# A helical minibinder against a Flavobacterium repeat protein

The starting design was an 87-residue minibinder that laid its second and third helices across a helical surface of a tetratricopeptide repeat protein from Flavobacterium sp. LM5.

Target sequence, possibly a single domain: MIQKLKYLLLLFFANSFLLFSATQSIDSISIYQEWSNYNTKINNYSKSVHFAKKALKYSQLSKNIEAQIEQNFLVGKLYFDLKNFTEASAYFEQSLQLSLGKASDLEK

Starting binder: DDELLDRLARVLKALDEDVERAPTAERRAVAAFRQFAYREYRGLRRAAAEDDDDDDEDIRRAIEVVLRMVRRVRRELRERRRRRRRR

Modelled complex:
């Protein structure tokens, strides 16, 4: 009975840790993207860029290639809307290289 | 402005042709950018048509950036097609 309870507690904590880790990763990108969008809405472009780059950073840490493609593209669009065309081009280029690299891998 | 926009329109049509000849994975890879480029083209056409704005330099720079990026995407698709034809 006590040994079965220890196993159940370990499984519960392991499942809770996995759920917490997955939720935190997804929440981090989405939360920072929402904060970036909010700051754009209120014309706080310094914070909008700050949070957009945080969403990108977490997409890179997650090693999720689809998230990296999306977040690089969104940062590029934000800089383009802000008329910072040098930065916009750099992020669009990065998004494109990742997209076409994924396409090449699928062809293998 | 009108000449640059007409040039952008022609290069976007040429991009459509390059995309149509590309494998599905490459078409998917550039789809978001292609959609963005067309959306910006339409917006820039509207902004240029207003004619009473001090933003003409910003409009011109925006057109040039979109045009450069579309040409970059076309170059990449054509290079990849050339490599496939040599195998």
């Amino acid at each position: 009975m006590i040994q079965k309870l220890k196993y159940l507690l370990l499984l519960f904590f392991a499942n809770s840790f996995l759920l917490f880790s997955a939720t935190q990763s997804i929440d981090s990108i989405s939360i920072y993207q929402e904060w970036s969008n909010y700051n754009t809405k209120i014309n706080n472009y310094s914070k909008s860029v700050h949070f957009a780059k945080k969403a990108l950073k977490y997409s890179q840490l997650s090693k999720n290639i689809e998230a990296q493609i999306e977040q690089n593209f969104l940062v590029g669009k934000l800089y383009f809307d802000l008329k910072n065309f040098t930065e916009a081009s750099a992020y669009f280029e990065q998004s494109l290289q990742l997209s076409l690299g994924k396409a090449s891998d699928l062809e293998k | 402005d009108d000449e640059l926009l007409d040039r952008l329109a022609r290069v976007l049509k040429a991009l459509d042709e390059d995309v149509e000849r590309a494998p599905t994975a490459e078409r998917r890879a550039v789809a978001a950018f292609r959609q963005f480029a067309y959306r910006e083209y339409r917006g820039l056409r509207r902004a240029a048509a207003e004619d009473d704005d001090d933003d003409d330099e910003d409009i011109r720079r925006a057109i040039e950036v979109v045009l450069r990026m579309v040409r970059r995407v076309r170059r990449e698709l054509r290079e990849r097609r050339r490599r496939r034809r040599r195998r």

The middle of the interface was hydrophobic, with binder Phe33, Phe36, Val65, Val66, Met69 and Val73 covering a patch that included target Phe73, Phe80, Phe85, Phe92 and Leu96. Around it, binder Asp58 and Arg72 formed salt bridges with target Lys83 and Glu93, while the loop before helix 2 met target Glu107.

Nothing here was measured: the structures are predictions, and every effect on binding is a computed judgment of the modelled interface. Each variant was made from, and compared with, the best design so far, called the parent sequence.

## The loop and the flanks of the interface

P23T gave a predicted gain and became the parent sequence. Binder Pro23 had simply rested against target Glu107, whereas threonine kept that contact and added a hydrogen bond, a plausible source of the gain since proline has no donor to offer. Elsewhere, binder Arg68 picked up a hydrogen bond to target Ser89, and Asp58 lost its salt bridge.

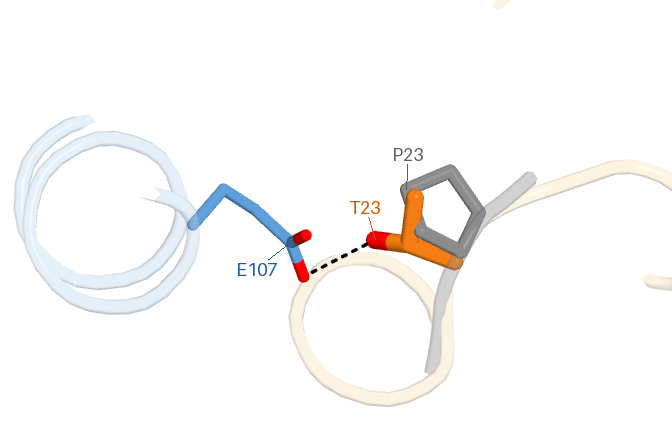
P23T beside target Glu107, with the old side chain in gray, the new one in orange and the target residue in blue. Each close-up shows one of several predicted models, with close polar atoms joined by dashes; only those that persist from model to model count as bonds in the text.

E26Y/A62T came out far behind in the prediction. Binder Glu26 had only grazed target Ala103, while Ala62 sat against target Phe80 and Phe85. A branched, more polar threonine may have fitted poorly against those rings, but the variant could not be placed reliably, and neither mutation was tried alone.

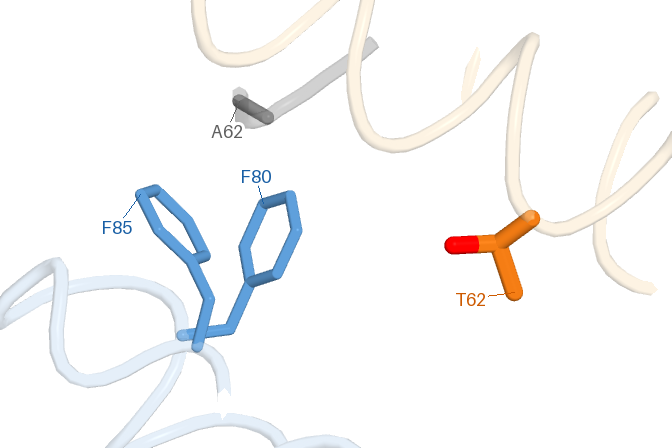
A62T laid onto the parent's pose, with target Phe80 and Phe85.

## The aromatic patch and neighboring Leu96

With F36V, the modelled interaction got much weaker. The ring of binder Phe36 had nestled among target Phe73, Lys77, Phe80 and Phe92, and with valine no dependable binding arrangement emerged. Valine was probably too short to span this patch.

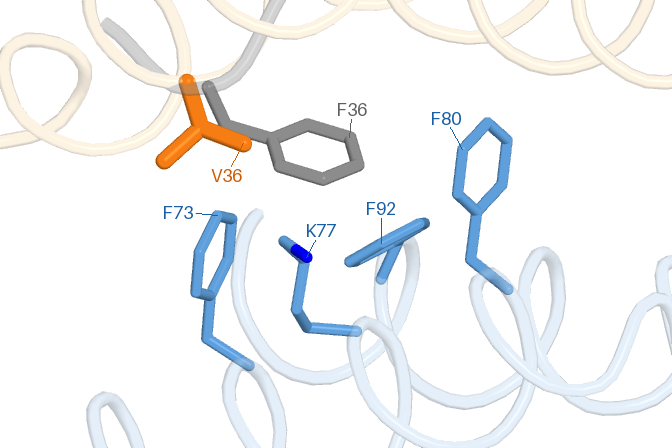
F36V among target Phe73, Lys77, Phe80 and Phe92.

V66A was computed to be unfavorable. Binder Val66 had leaned on target Phe80, but alanine made no consistent contact. The salt bridge from binder Asp58 to target Lys83 returned, apparently without making up for the lost hydrophobic packing.

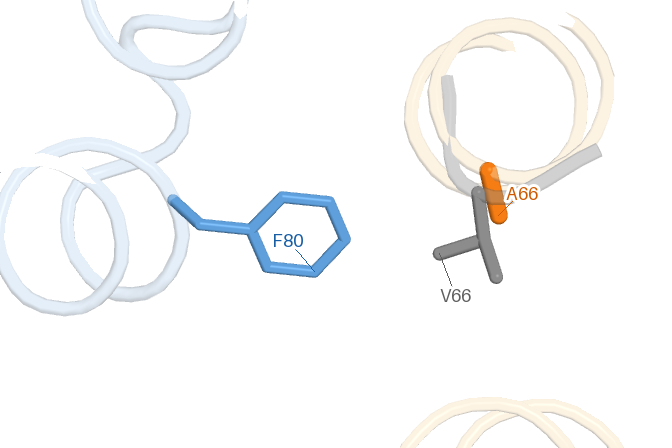
V66A next to target Phe80.

F36G/R61E produced a large predicted loss. Glycine removed the binder's ring from the aromatic patch, glutamate replaced an arginine that had lain along target Phe85, and the binder's placement became uncertain. The earlier valine result suggests that losing the ring could have been enough, though R61E may have contributed.

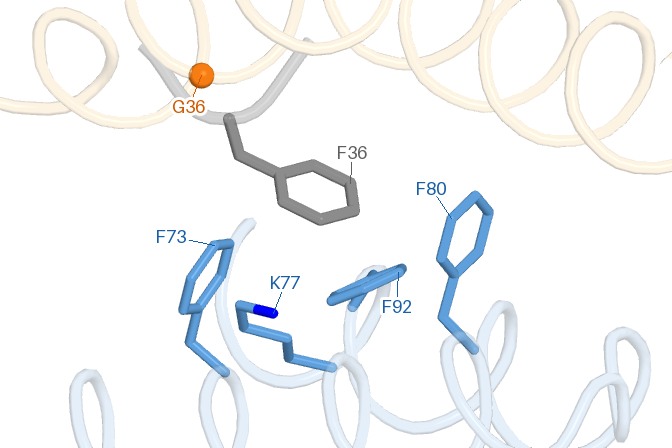
F36G with target Phe73, Lys77, Phe80 and Phe92.

V73M came out ahead in the prediction and was carried forward. Both side chains touched target Leu96, but the longer, more flexible methionine may have let the helices settle more snugly. Consistent with that, binder Phe33 now reached target Ser95, binder Val65 reached target Phe92, and Asp58 regained its salt bridge.

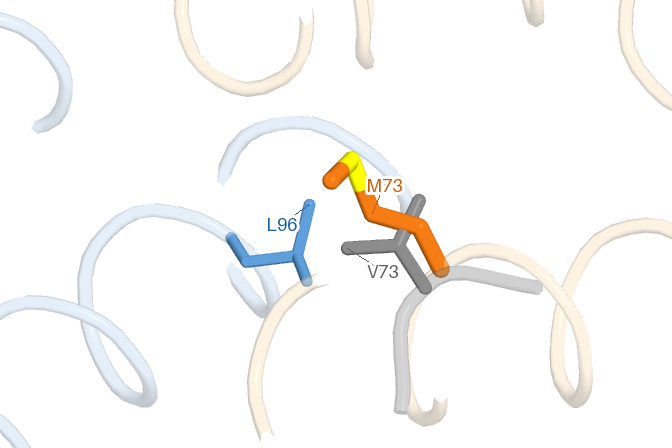
V73M against target Leu96.

## Along helix 2

A32H left the prediction essentially unchanged, so the parent sequence stayed. Binder Ala32 had only brushed target Phe73, and histidine found no lasting partner. A new hydrogen bond from binder Arg72 to the backbone of target Glu93 brought no evident benefit.

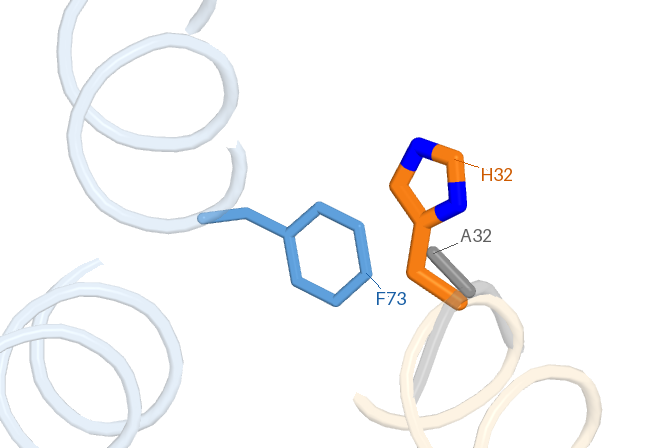
A32H near target Phe73.

E50A was computed to be neutral and was not kept. Neither glutamate nor alanine engaged the target from this position, which probably explains why removing the charge mattered so little.

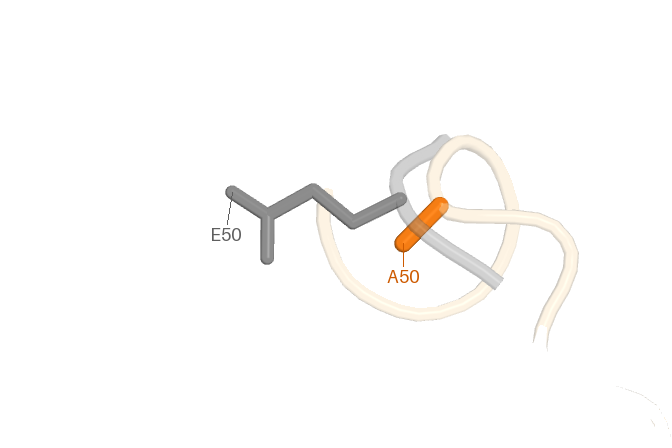
E50A, with no target residue close enough to draw.

A25D led to a large predicted loss. Binder Ala25 had fitted against target Ala103 and Glu107, and aspartate retained only the Ala103 contact. The likely problem was a carboxylate placed beside the negatively charged Glu107, where a small, neutral methyl group had been.

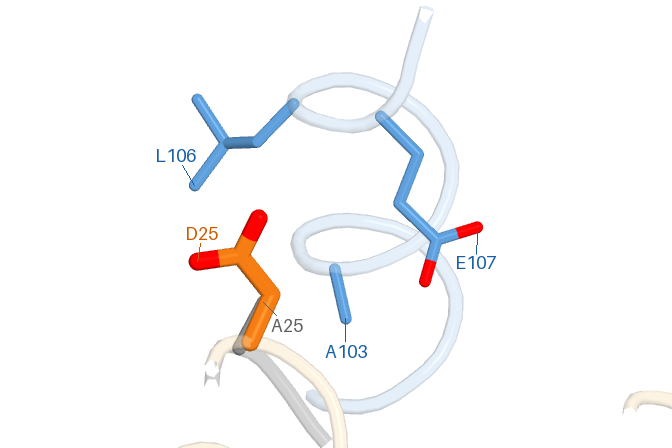
A25D with target Ala103, Leu106 and Glu107.

The modelled interaction got stronger with F33L/F36W, which became the parent sequence. Binder Leu33 still touched target Phe73 and Leu96 but traded Ser95 for Phe92, while Trp36 offered a larger ring to the same target residues that Phe36 had met. On helix 3, Arg68 swapped its hydrogen bond to target Ser89 for a salt bridge with Glu93, which binder Met69 also reached. Binder Val65 lost touch with target Phe92, and Arg80 lost its hydrogen bond to the backbone of target Leu100. Tryptophan may have filled the patch more fully while leucine made room, but their contributions cannot be separated.

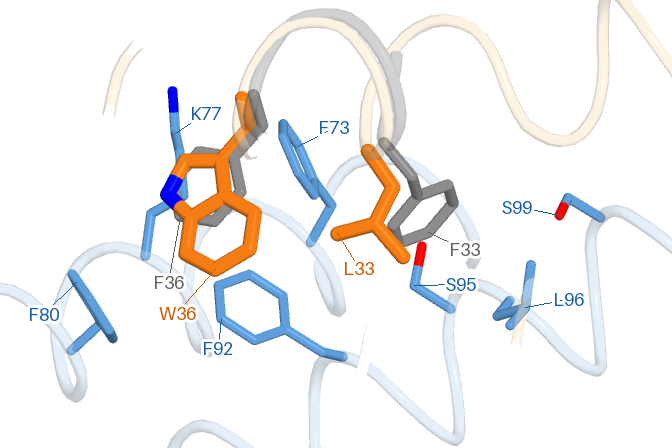
F33L/F36W amid target Phe73, Lys77, Phe80, Phe92, Ser95 and Leu96.

## Around target Leu96 and Leu100

M73I came out level in the prediction, and methionine stayed. Isoleucine preserved the contact with target Leu96, although binder Arg68 and Met69 let go of target Glu93. Either hydrophobic side chain, each larger than the original valine, seemed to serve.

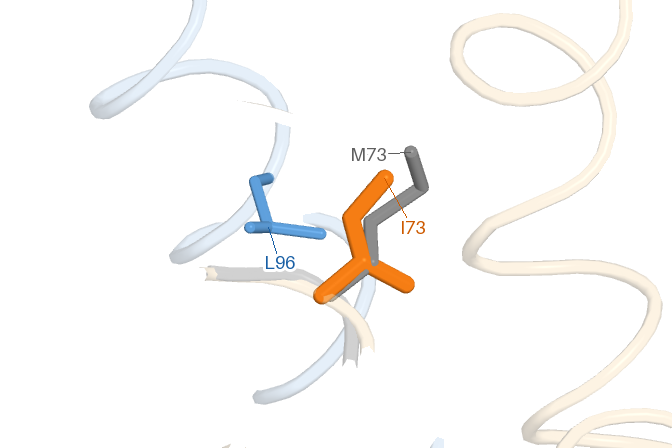
M73I beside target Leu96.

V30I brought neither a predicted gain nor a loss and was set aside. Binder Val30 only skimmed target Leu96 and Leu100, and isoleucine's extra carbon did not turn that into close packing.

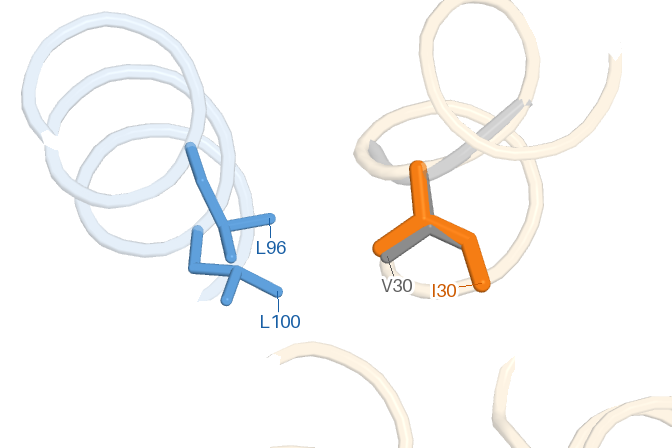
V30I near target Leu96 and Leu100.

A29S/M69Q was computed to be strongly unfavorable. Binder Ser29 kept alanine's contact and backbone hydrogen bond with target Ser99 but lost Leu100. Binder Gln69 stayed against target Phe92 but lost Glu93, and the Arg68 salt bridge went too. Both mutations put polar groups against hydrophobic surface, where shedding water is costly, so either or both could have been responsible.

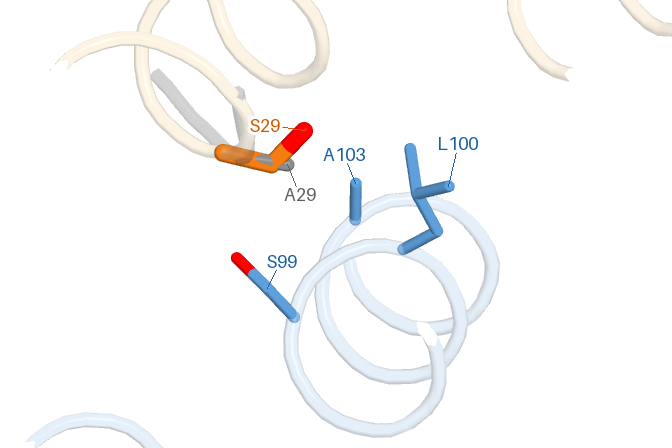
A29S with target Ser99, Leu100 and Ala103.

## The polar rim and the border of the core

R80Y made no real difference to the modelled interaction and was not adopted. Binder Arg80 had lain against target Leu100 and hydrogen-bonded to Ser104. Tyrosine touched both without the hydrogen bond, suggesting that packing could stand in for it.

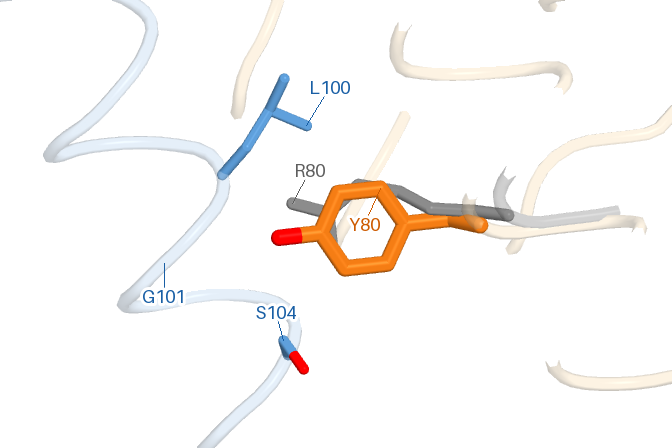
R80Y with target Leu100, Gly101 and Ser104.

R68K tied with the parent sequence in the prediction, so arginine remained. Its salt bridge with target Glu93 gave way to a hydrogen bond from lysine to target Ser89, apparently an even exchange.

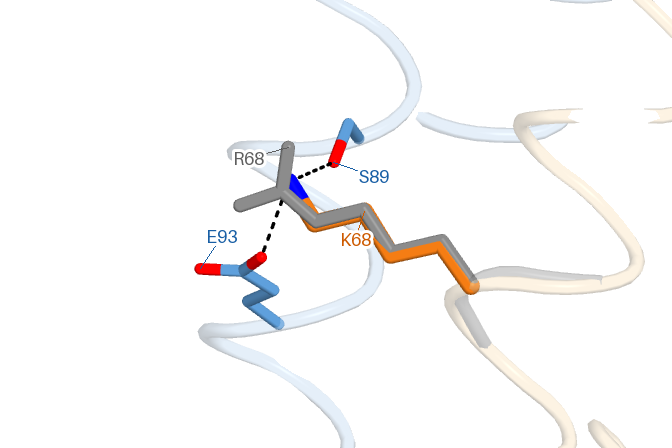
R68K with target Ser89 and Glu93.

T24E had no appreciable computed effect and was dropped. Neither residue made regular contact with the target, which may be why the binder tolerated a negative charge here but not next door at position 25.

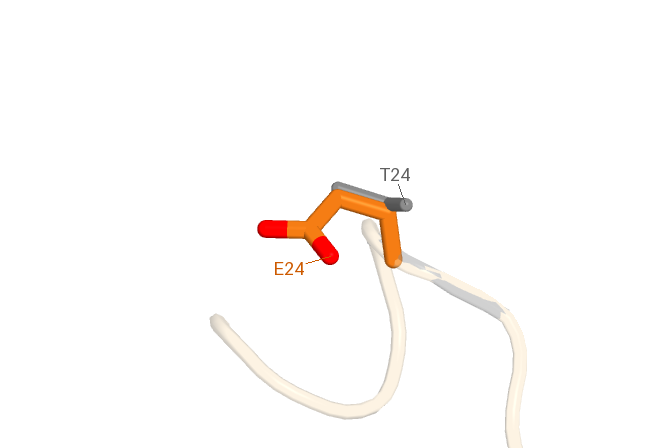
T24E, with no target residue near enough to show.

E26R/L33Y fell far behind in the prediction. Binder Arg26 went from glutamate's glancing contact with target Ala103 to a hydrogen bond with Ser104 and a salt bridge with Glu107. Binder Tyr33 hydrogen-bonded to target Ser95 and the backbone of Leu96, but lost leucine's contact with Phe92. The binder also shifted, separating its Ala32 from target Phe73 and its Arg68 and Met69 from target Glu93. The new polar bonds may have come at the expense of the overall fit, though neither mutation can be singled out.

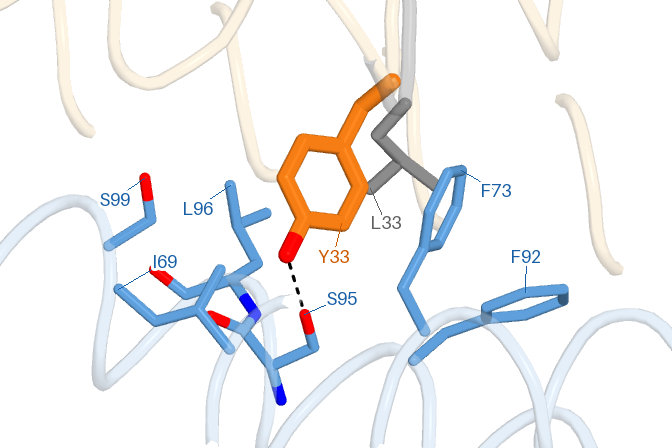
L33Y among target Ile69, Phe73, Phe92, Ser95, Leu96 and Ser99.

E76D was computed to be about neutral and was not retained. The shorter aspartate still touched target Leu100 but gave up glutamate's hydrogen bond to Gln97. Binder Arg80 may have compensated by bonding to the backbone of target Leu100 and forming a salt bridge with Glu107.

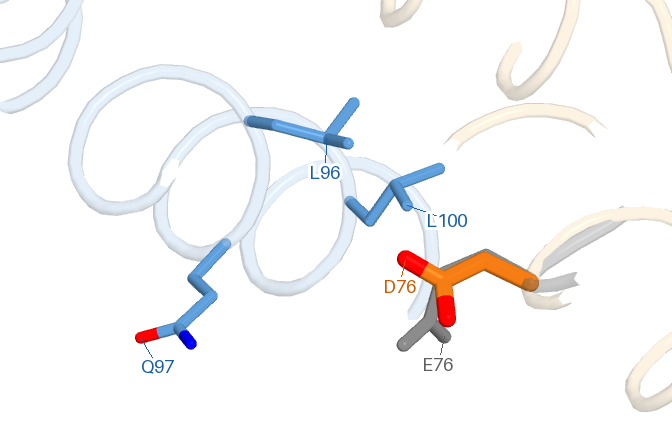
E76D with target Leu96, Gln97 and Leu100.

## The whole interface

The best design carried P23T/F33L/F36W/V73M. It came out far ahead of the starting design in the prediction, with a confidently modelled interface.

Final binder: DDELLDRLARVLKALDEDVERATTAERRAVAALRQWAYREYRGLRRAAAEDDDDDDEDIRRAIEVVLRMVRRMRRELRERRRRRRRR

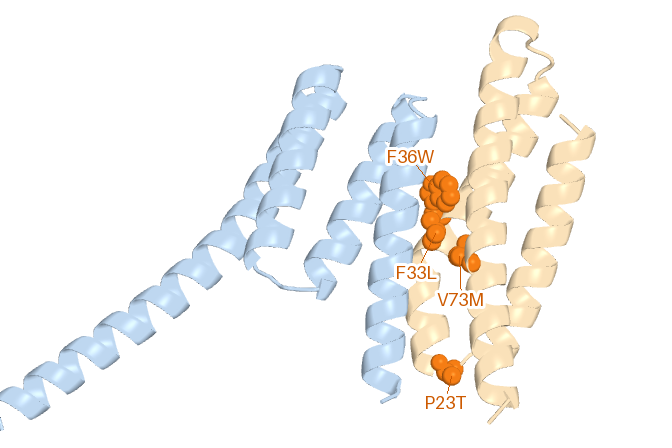
The final complex, with the target in pale blue, the binder in pale orange and the side chains that differ from the start as orange spheres.

Against this target, the predictions favor a well-filled hydrophobic center. Binder position 36 calls for a large aromatic ring among target Phe73, Lys77, Phe80 and Phe92, and the best pairing tried was Trp36 with Leu33. Valine is preferred to alanine at binder position 66, facing target Phe80, and methionine or isoleucine suits position 73, facing target Leu96. Near target Glu107, the predictions favor a hydrogen bond donor such as threonine at binder position 23 and a small, neutral residue at 25.

They argue against shrinking binder residue 36 or 66 and against an acid at 25. Keeping binder Ala29, Leu33, Ala62 and Met69 nonpolar also looks prudent, although that evidence comes only from paired mutations. Binder positions 24, 30, 32, 50, 68, 76 and 80 tolerated the substitutions tried, and extra polar bonds brought no predicted advantage when the binder shifted out of its pose.